# Refining a minibinder against ribosomal RNA large subunit methyltransferase H

The target is ribosomal RNA large subunit methyltransferase H from Alphaproteobacteria.

Target sequence: MAAVTILAVGRLKRGPETELVSRYQTRLKRLKTSLREFPERQSKSREGVDLLAALPGNSFVIALDEHGDDMASAEFASLLGDRLDQGQVLSFIIGGSDGLADEVRQRADRVIRFGRLTWPHQLVRGLLMEQIYRAETILLGHPYHRV

Starting binder sequence: MSEEEKYEKAKEAVKKAAEEYEKKKKKGDKKAYSNFLLEGYLIVEKIMPDNPDYSGQELLQKFLGLR

Modelled complex:
């Protein structure tokens, strides 16, 4: 069974952001996803230590960063499928309000973003969960998404 | 409601939210941008769930002229 892990800095309080995450997470059938939240620290370097220490073994690491490669849903689905076919764990990293430390970006195998907007970090979890769900539907041939 | 009707409804609702954002921005509201993005995304998710062609974030960016 493929494993997807999301490591996110900051704890969401109950509300629209957590409802978005739950909406898409509960719809996943194959890409079972875990979400771990880490407290914000005095610096993004300290947050980086927590994030990197929590990475599963054999991780393909995708960091979300406003300066990352813009990636459309079809390309994102292909990336995930290719890594899962190779038996890797997919690990996503989401920084806190100050972004990600250089050490995290350096560890990442890909650094991506979703379009041109700089998203509030609390919303990124929901956006990512939607994209993972769309990737699943694309990989299974489901009609949810079209190019 | 047809997909075209949903599209136009969502586009108009995002436009109205963007106008309110601009007013709050001019008043110096430091959270105006982040609140607008949350509201805009939620508008799209409510009106156009499960769009076969675009994710909610893609739709929001299209409505804002960013594609």
């Amino acid at each position: 069974m493929a494993a997807v892990t999301i490591l996110a800095v900051g704890r969401l309080k109950r509300g629209p952001e957590t409802e978005l995450v739950s909406r898409y997470q509960t719809r996943l059938k194959r890409l079972k996803t875990s979400l771990r939240e880490f407290p914000e620290r005095q610096s993004k370097s300290r947050e980086g230590v927590d994030l990197l220490a929590a990475l599963p073994g054999n991780s393909f690491v995708i960091a979300l960063d406003e300066h990352g490669d813009d990636m459309a849903s079809a390309e994102f689905a292909s990336l995930l499928g290719d890594r899962l076919d190779q038996g890797q764990v997919l690990s996503f990293i989401i920084g806190g309000s100050d972004g990600l430390a250089d050490e995290v970006r350096q560890r990442a195998d890909r650094v991506i973003r979703f379009g041109r907007l700089t998203w509030p970090h609390q919303l990124v979890r929901g956006l990512l969960m939607e994209q993972i769900y769309r990737a699943e539907t694309i990989l299974l041939g489901h009609p949810y998404h079209r190019v | 409601m047809s997909e075209e009707e949903k599209y136009e409804k969502a586009k108009e609702a995002v436009k109205k939210a963007a106008e309110e954002y601009e007013k709050k921005k001019k008043k110096g509201d430091k959270k105006a941008y982040s609140n607008f993005l949350l509201e805009g995304y939620l508008i799209v998710e409510k009106i156009m769930p499960d769009n076969p062609d675009y994710s909610g974030q893609e739709l929001l960016q299209k409505f804002l002229g960013l594609r």

All structures and effects described here are computed predictions, not measurements.

## Helix 2, helix 3 and the loop between them

The first variant, L42K, replaces a leucine in the binder's helix 2 that rests against target Pro16. The predicted verdict on binding: worsened, so the starting sequence remains the working design. Lys42 finds no stable partner, probably because a flexible, charged side chain is a poor match for proline's nonpolar ring.

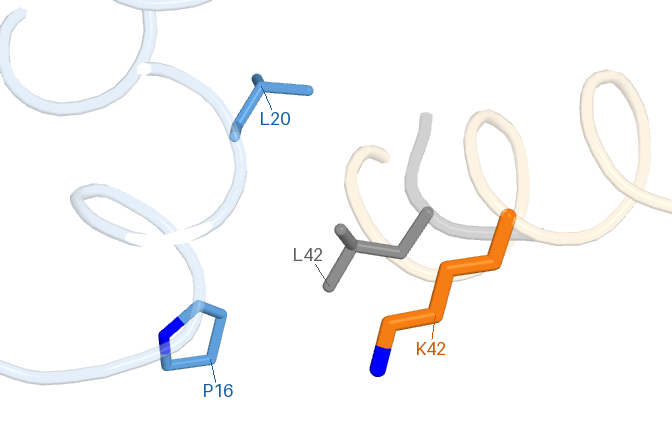
L42K near target Pro16 and Leu20, with the old side chain gray, the new one orange and target residues blue. Here and below, any dashes link polar atoms that lie close in one sampled model; only those that persist from model to model count as bonds in the text.

D50K and L60S together replace the binder's loop residue Asp50, salt-bridged to target Arg27, and its helix 3 residue Leu60, which touches target Trp119. Predicted engagement wanes sharply, and both are dropped. The variant cannot be placed reliably. Lysine may repel Arg27 and serine may leave Trp119 uncovered, but their effects cannot be separated.

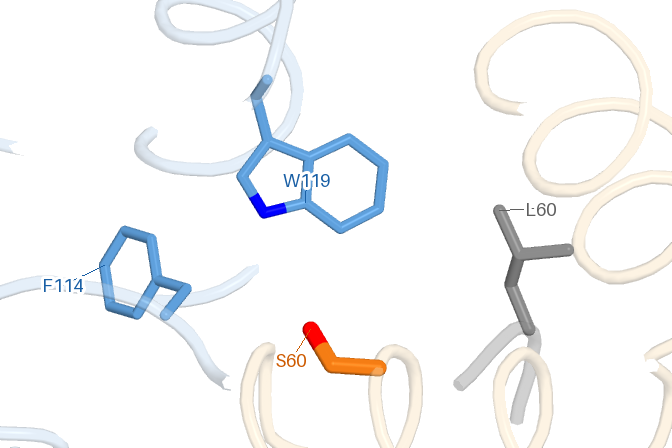
L60S beside target Phe114 and Trp119, with the variant laid onto the earlier design's pose.

Q61E alters a helix 3 glutamine that hydrogen-bonds to the target backbone at Phe114 and Arg116 and lies against Gly115, Leu117 and Trp119. The model suggests that affinity stays about where it was, so Gln61 remains. Glutamate bonds to the backbone at Arg116 and Leu117, apparently a fair exchange.

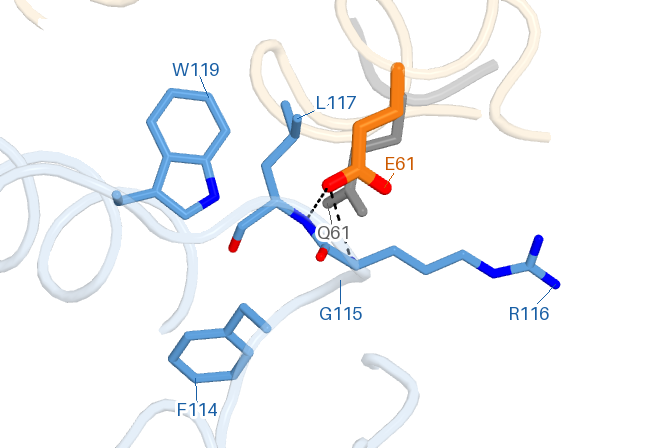
Q61E beside target residues Phe114 to Leu117 and Trp119.

G56T adds a side chain in helix 3, where glycine's backbone hydrogen-bonds to target Glu130. The computed verdict on binding: greatly improved, and G56T enters the working design. Thr56 keeps the backbone bond and adds one from its hydroxyl to Glu130, while binder Glu45 no longer sits close to that like charge. Better accommodation of the target's carboxylate probably explains the gain.

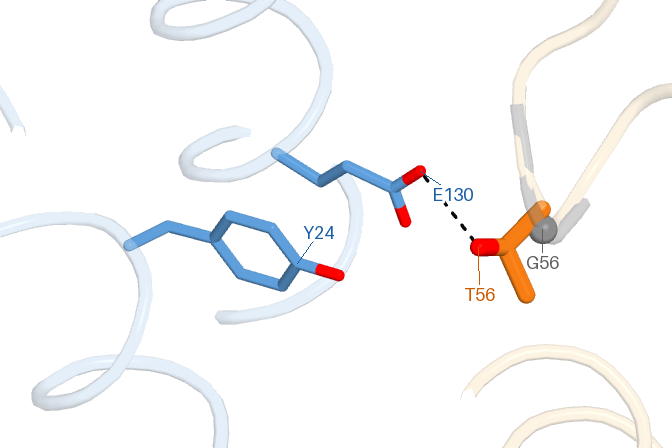
G56T beside target Tyr24 and Glu130.

## Around the target's Trp119 and Leu127

Y41R and Q61Y come next. Binder Tyr41, in helix 2, nestles against target Leu20, Leu123 and Leu127 and hydrogen-bonds to Glu130, while binder Gln61 holds the target's loop backbone. Modelled engagement falls steeply, and neither is kept. No dependable pose emerges. Arginine may put a charge among the leucines, or the new tyrosine may crowd the loop.

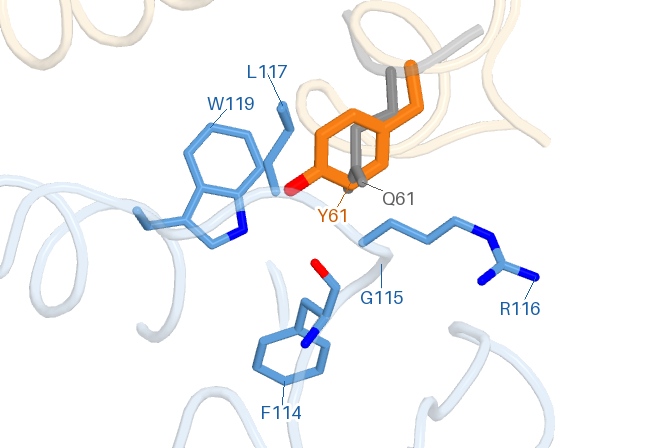
Q61Y near target Phe114 to Leu117 and Trp119, with the variant superimposed on the earlier design's pose.

Q57S shortens a helix 3 residue touching target Trp119 and Leu127. The model leaves affinity roughly unchanged, and Gln57 stays. Serine reaches the same partners, suggesting that glutamine's length is dispensable here.

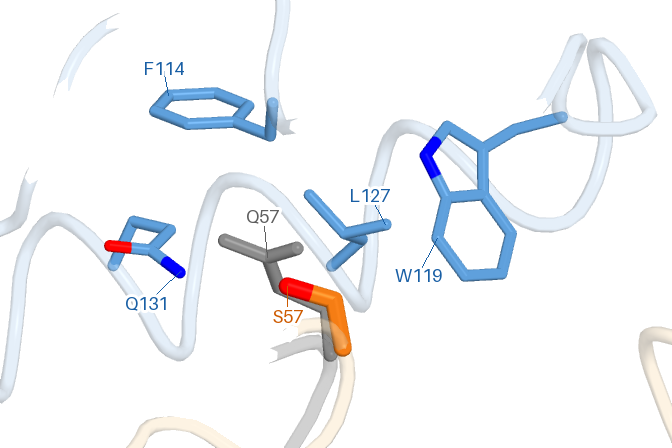
Q57S among target Phe114, Trp119, Leu127 and Gln131.

L37F and D50F introduce aromatic rings. Binder Leu37, in helix 2, contacts target Trp119 and Pro120; binder Asp50 pairs with Arg27 and touches Tyr144. Binding is predicted to be far worse, so both are discarded. Phe37 trades target Trp119 for Leu117, and Phe50 spreads across target Tyr24, Arg27, Tyr133 and Tyr144. That broader contact may not repay the lost salt bridge, though the ring at 37 could also be responsible.

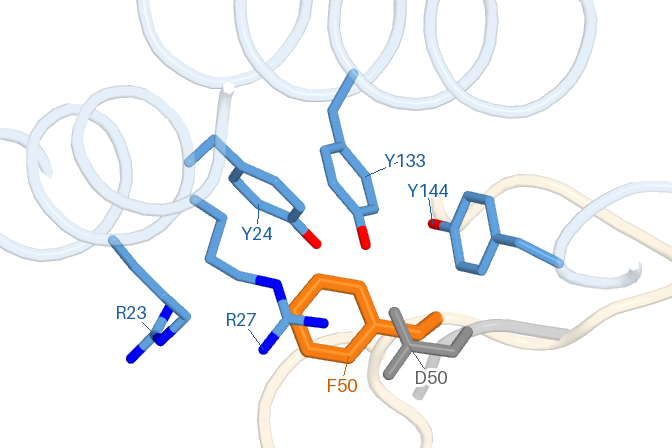
D50F among target Arg23, Tyr24, Arg27, Tyr133 and Tyr144.

Y41F removes the hydroxyl that bonds to target Glu130, while L60V shortens the leucine on target Trp119. Predicted engagement wanes, and the working design is unchanged. Phe41 still lies against target Leu20 and Leu127, and Val60 still reaches Trp119. The missing hydrogen bond is a plausible cause, but valine, which suits helices less well, may contribute.

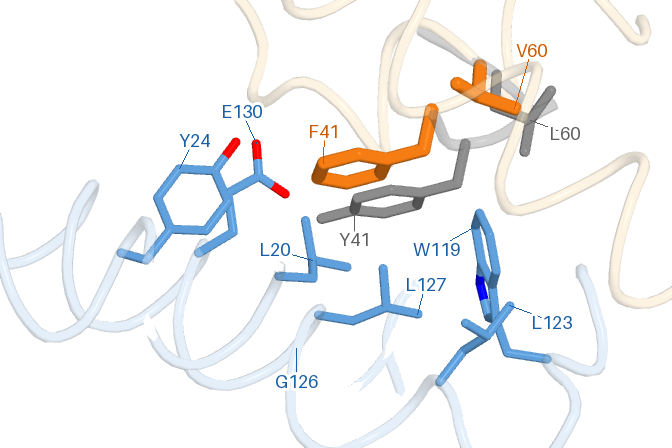
Y41F and L60V with target residues including Leu20, Trp119, Leu127 and Glu130.

Y41Q and D50P replace the ring among the target's leucines and the aspartate paired with its Arg27. The model puts affinity far lower than before, and neither carries forward. With no trustworthy pose to inspect, loss of the ring, loss of the charge and a loop distorted by proline all remain possible reasons.

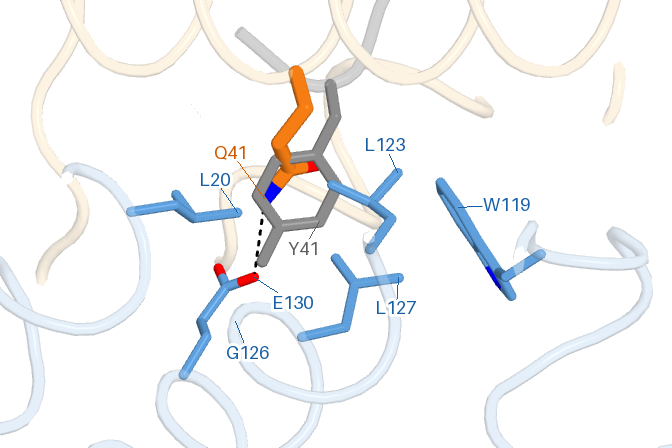
Y41Q with target residues including Leu20, Leu123, Leu127 and Glu130.

L37M makes the binder's contact with target Trp119 and Pro120 more flexible. The predicted verdict on binding: steady, so Leu37 stays. Methionine keeps both partners and reaches target Leu117, apparently serving as an equivalent nonpolar cover.

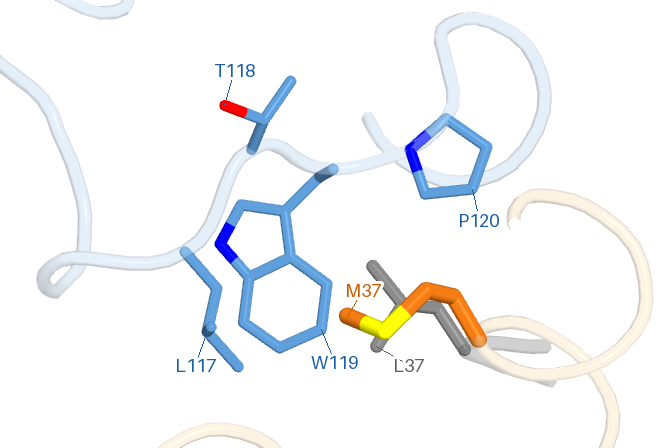
L37M beside target Leu117, Thr118, Trp119 and Pro120.

## Polar contacts and their nonpolar neighbours

S34D and Q61E replace a helix 2 serine touching target Pro120 and the glutamine on the target's loop backbone. Predicted engagement intensifies, and both join the working design. Asp34 still touches Pro120, Glu61 bonds to the backbone of target Arg116 and Leu117, and binder Tyr41 gains contact with Trp119. Since Q61E alone was neutral in an earlier background, Asp34 or the combination may be responsible; the contacts do not clearly show why.

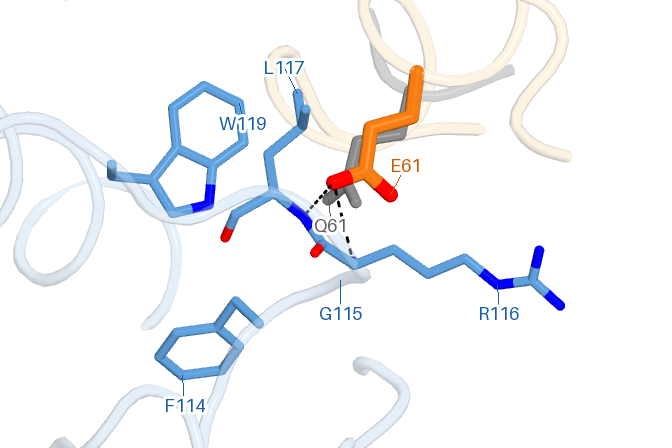
Q61E alongside target Phe114, Gly115, Arg116, Leu117 and Trp119.

Y54H changes a loop residue whose backbone bonds to target Arg134, and L64I a helix 3 residue that only grazes target Leu117. The model suggests little change in affinity, and neither is adopted. Both interactions persist, probably because neither depends much on the side chain.

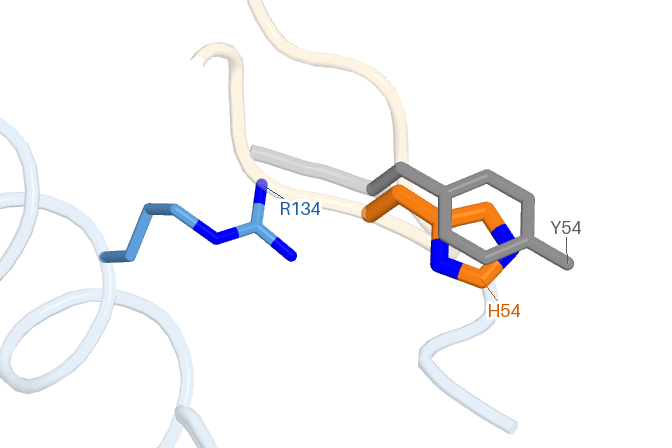
Y54H beside target Arg134.

L37R replaces the leucine on target Trp119 and Pro120, while E45Q neutralizes a helix 2 glutamate that salt-bridges to target Arg23, hydrogen-bonds to Tyr24 and touches Leu20. Computed binding worsens, and the pair is dropped. Arg37 retains leucine's partners and adds Leu117; Gln45 bonds to target Tyr24 and Glu130 but loses Arg23. The cost may come from that loss or from placing arginine on a nonpolar patch.

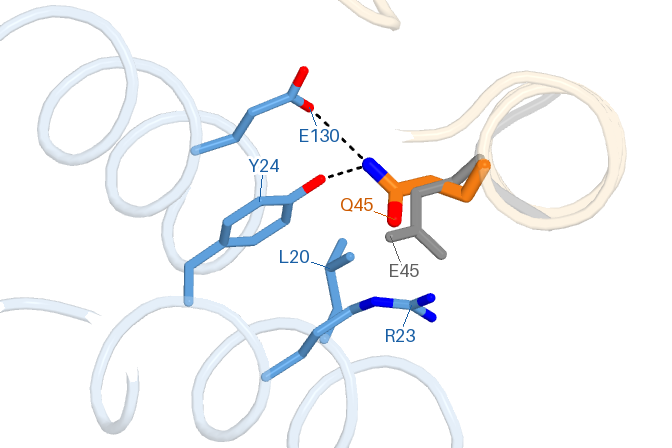
E45Q among target Leu20, Arg23, Tyr24 and Glu130.

L37V and E45N put shorter side chains at those same sites. Modelled engagement strengthens, and both enter the working design. Val37 keeps target Trp119 and Pro120, Asn45 hydrogen-bonds to target Arg23 and Tyr24, and binder Leu60 and Leu64 settle against target Leu117. Smaller residues may allow a closer fit, though neither replacement can be credited alone. The salt bridge at 45 appears dispensable in this setting.

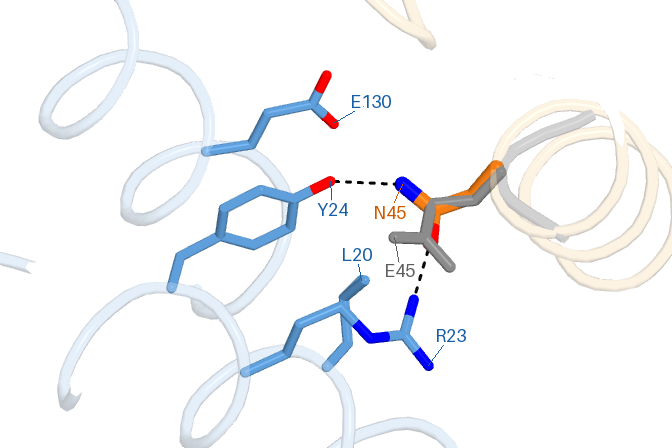
E45N among target Leu20, Arg23, Tyr24 and Glu130.

## Helix 3 along the target's Leu117 loop

E61Q restores glutamine where glutamate bonds to the backbone of target Arg116 and Leu117. The model leaves affinity about where it was, so Glu61 stays. Glutamine regains target Phe114 and Trp119, while other contacts come and go. Charge here seems to matter little, which also points toward Asp34 as the likelier source of the gain from S34D with Q61E.

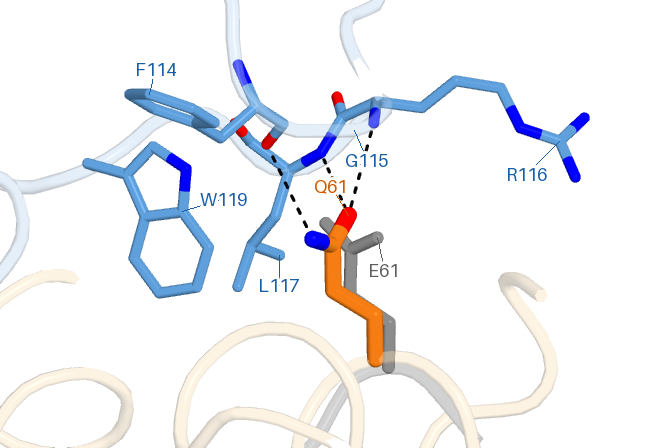
E61Q beside target Phe114 to Leu117 and Trp119.

L60Y enlarges the leucine lying against target Leu117 and Trp119. The predicted verdict on binding: worsened, and Leu60 is retained. Tyrosine touches the same residues, so the contacts do not explain the decline; its bulk or polar hydroxyl may fit less comfortably.

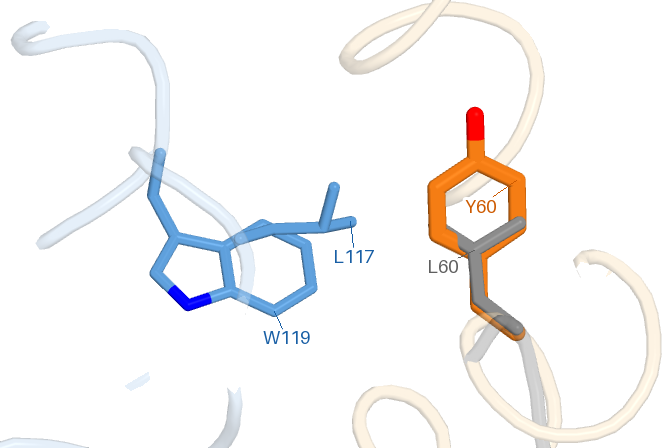
L60Y beside target Leu117 and Trp119.

## The interface as a whole

The best design carries S34D, L37V, E45N, G56T and Q61E. Its interface is modelled with confidence, and its predicted binding is far better than that of the starting sequence.

Final binder sequence: MSEEEKYEKAKEAVKKAAEEYEKKKKKGDKKAYDNFVLEGYLIVNKIMPDNPDYSTQELLEKFLGLR

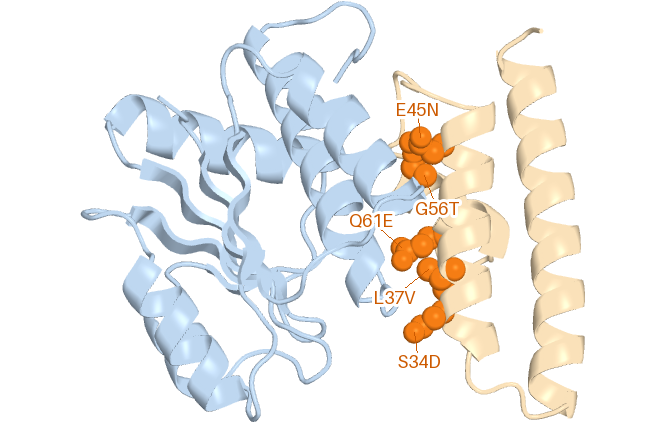
The final complex, with the target pale blue, the binder pale orange and side chains that differ from the start as orange spheres.

The predictions favor a binder that offers hydroxyl groups to target Glu130: threonine at 56, the clearest single gain, and tyrosine at 41, whose ring also covers the target's leucines. Around these, they favor modest nonpolar side chains, with valine at 37 and leucine at 60 on the target's Leu117, Trp119 and Pro120 patch, and leucine at 42 on its Pro16.

The preferred polar residues in the binder are Asp50 facing target Arg27, Asn45 (tested only with Val37) facing Arg23 and Tyr24, and probably Asp34. Either glutamine or glutamate at 61 can hold the target's loop backbone, and positions 54, 57 and 64 tolerate the replacements tried.

The predictions argue against lysine at 42 and tyrosine at 60. They also discourage replacing Tyr41 or Asp50, shrinking Leu60, putting phenylalanine or arginine at 37, or using glutamine at 45, although those warnings rest on paired replacements.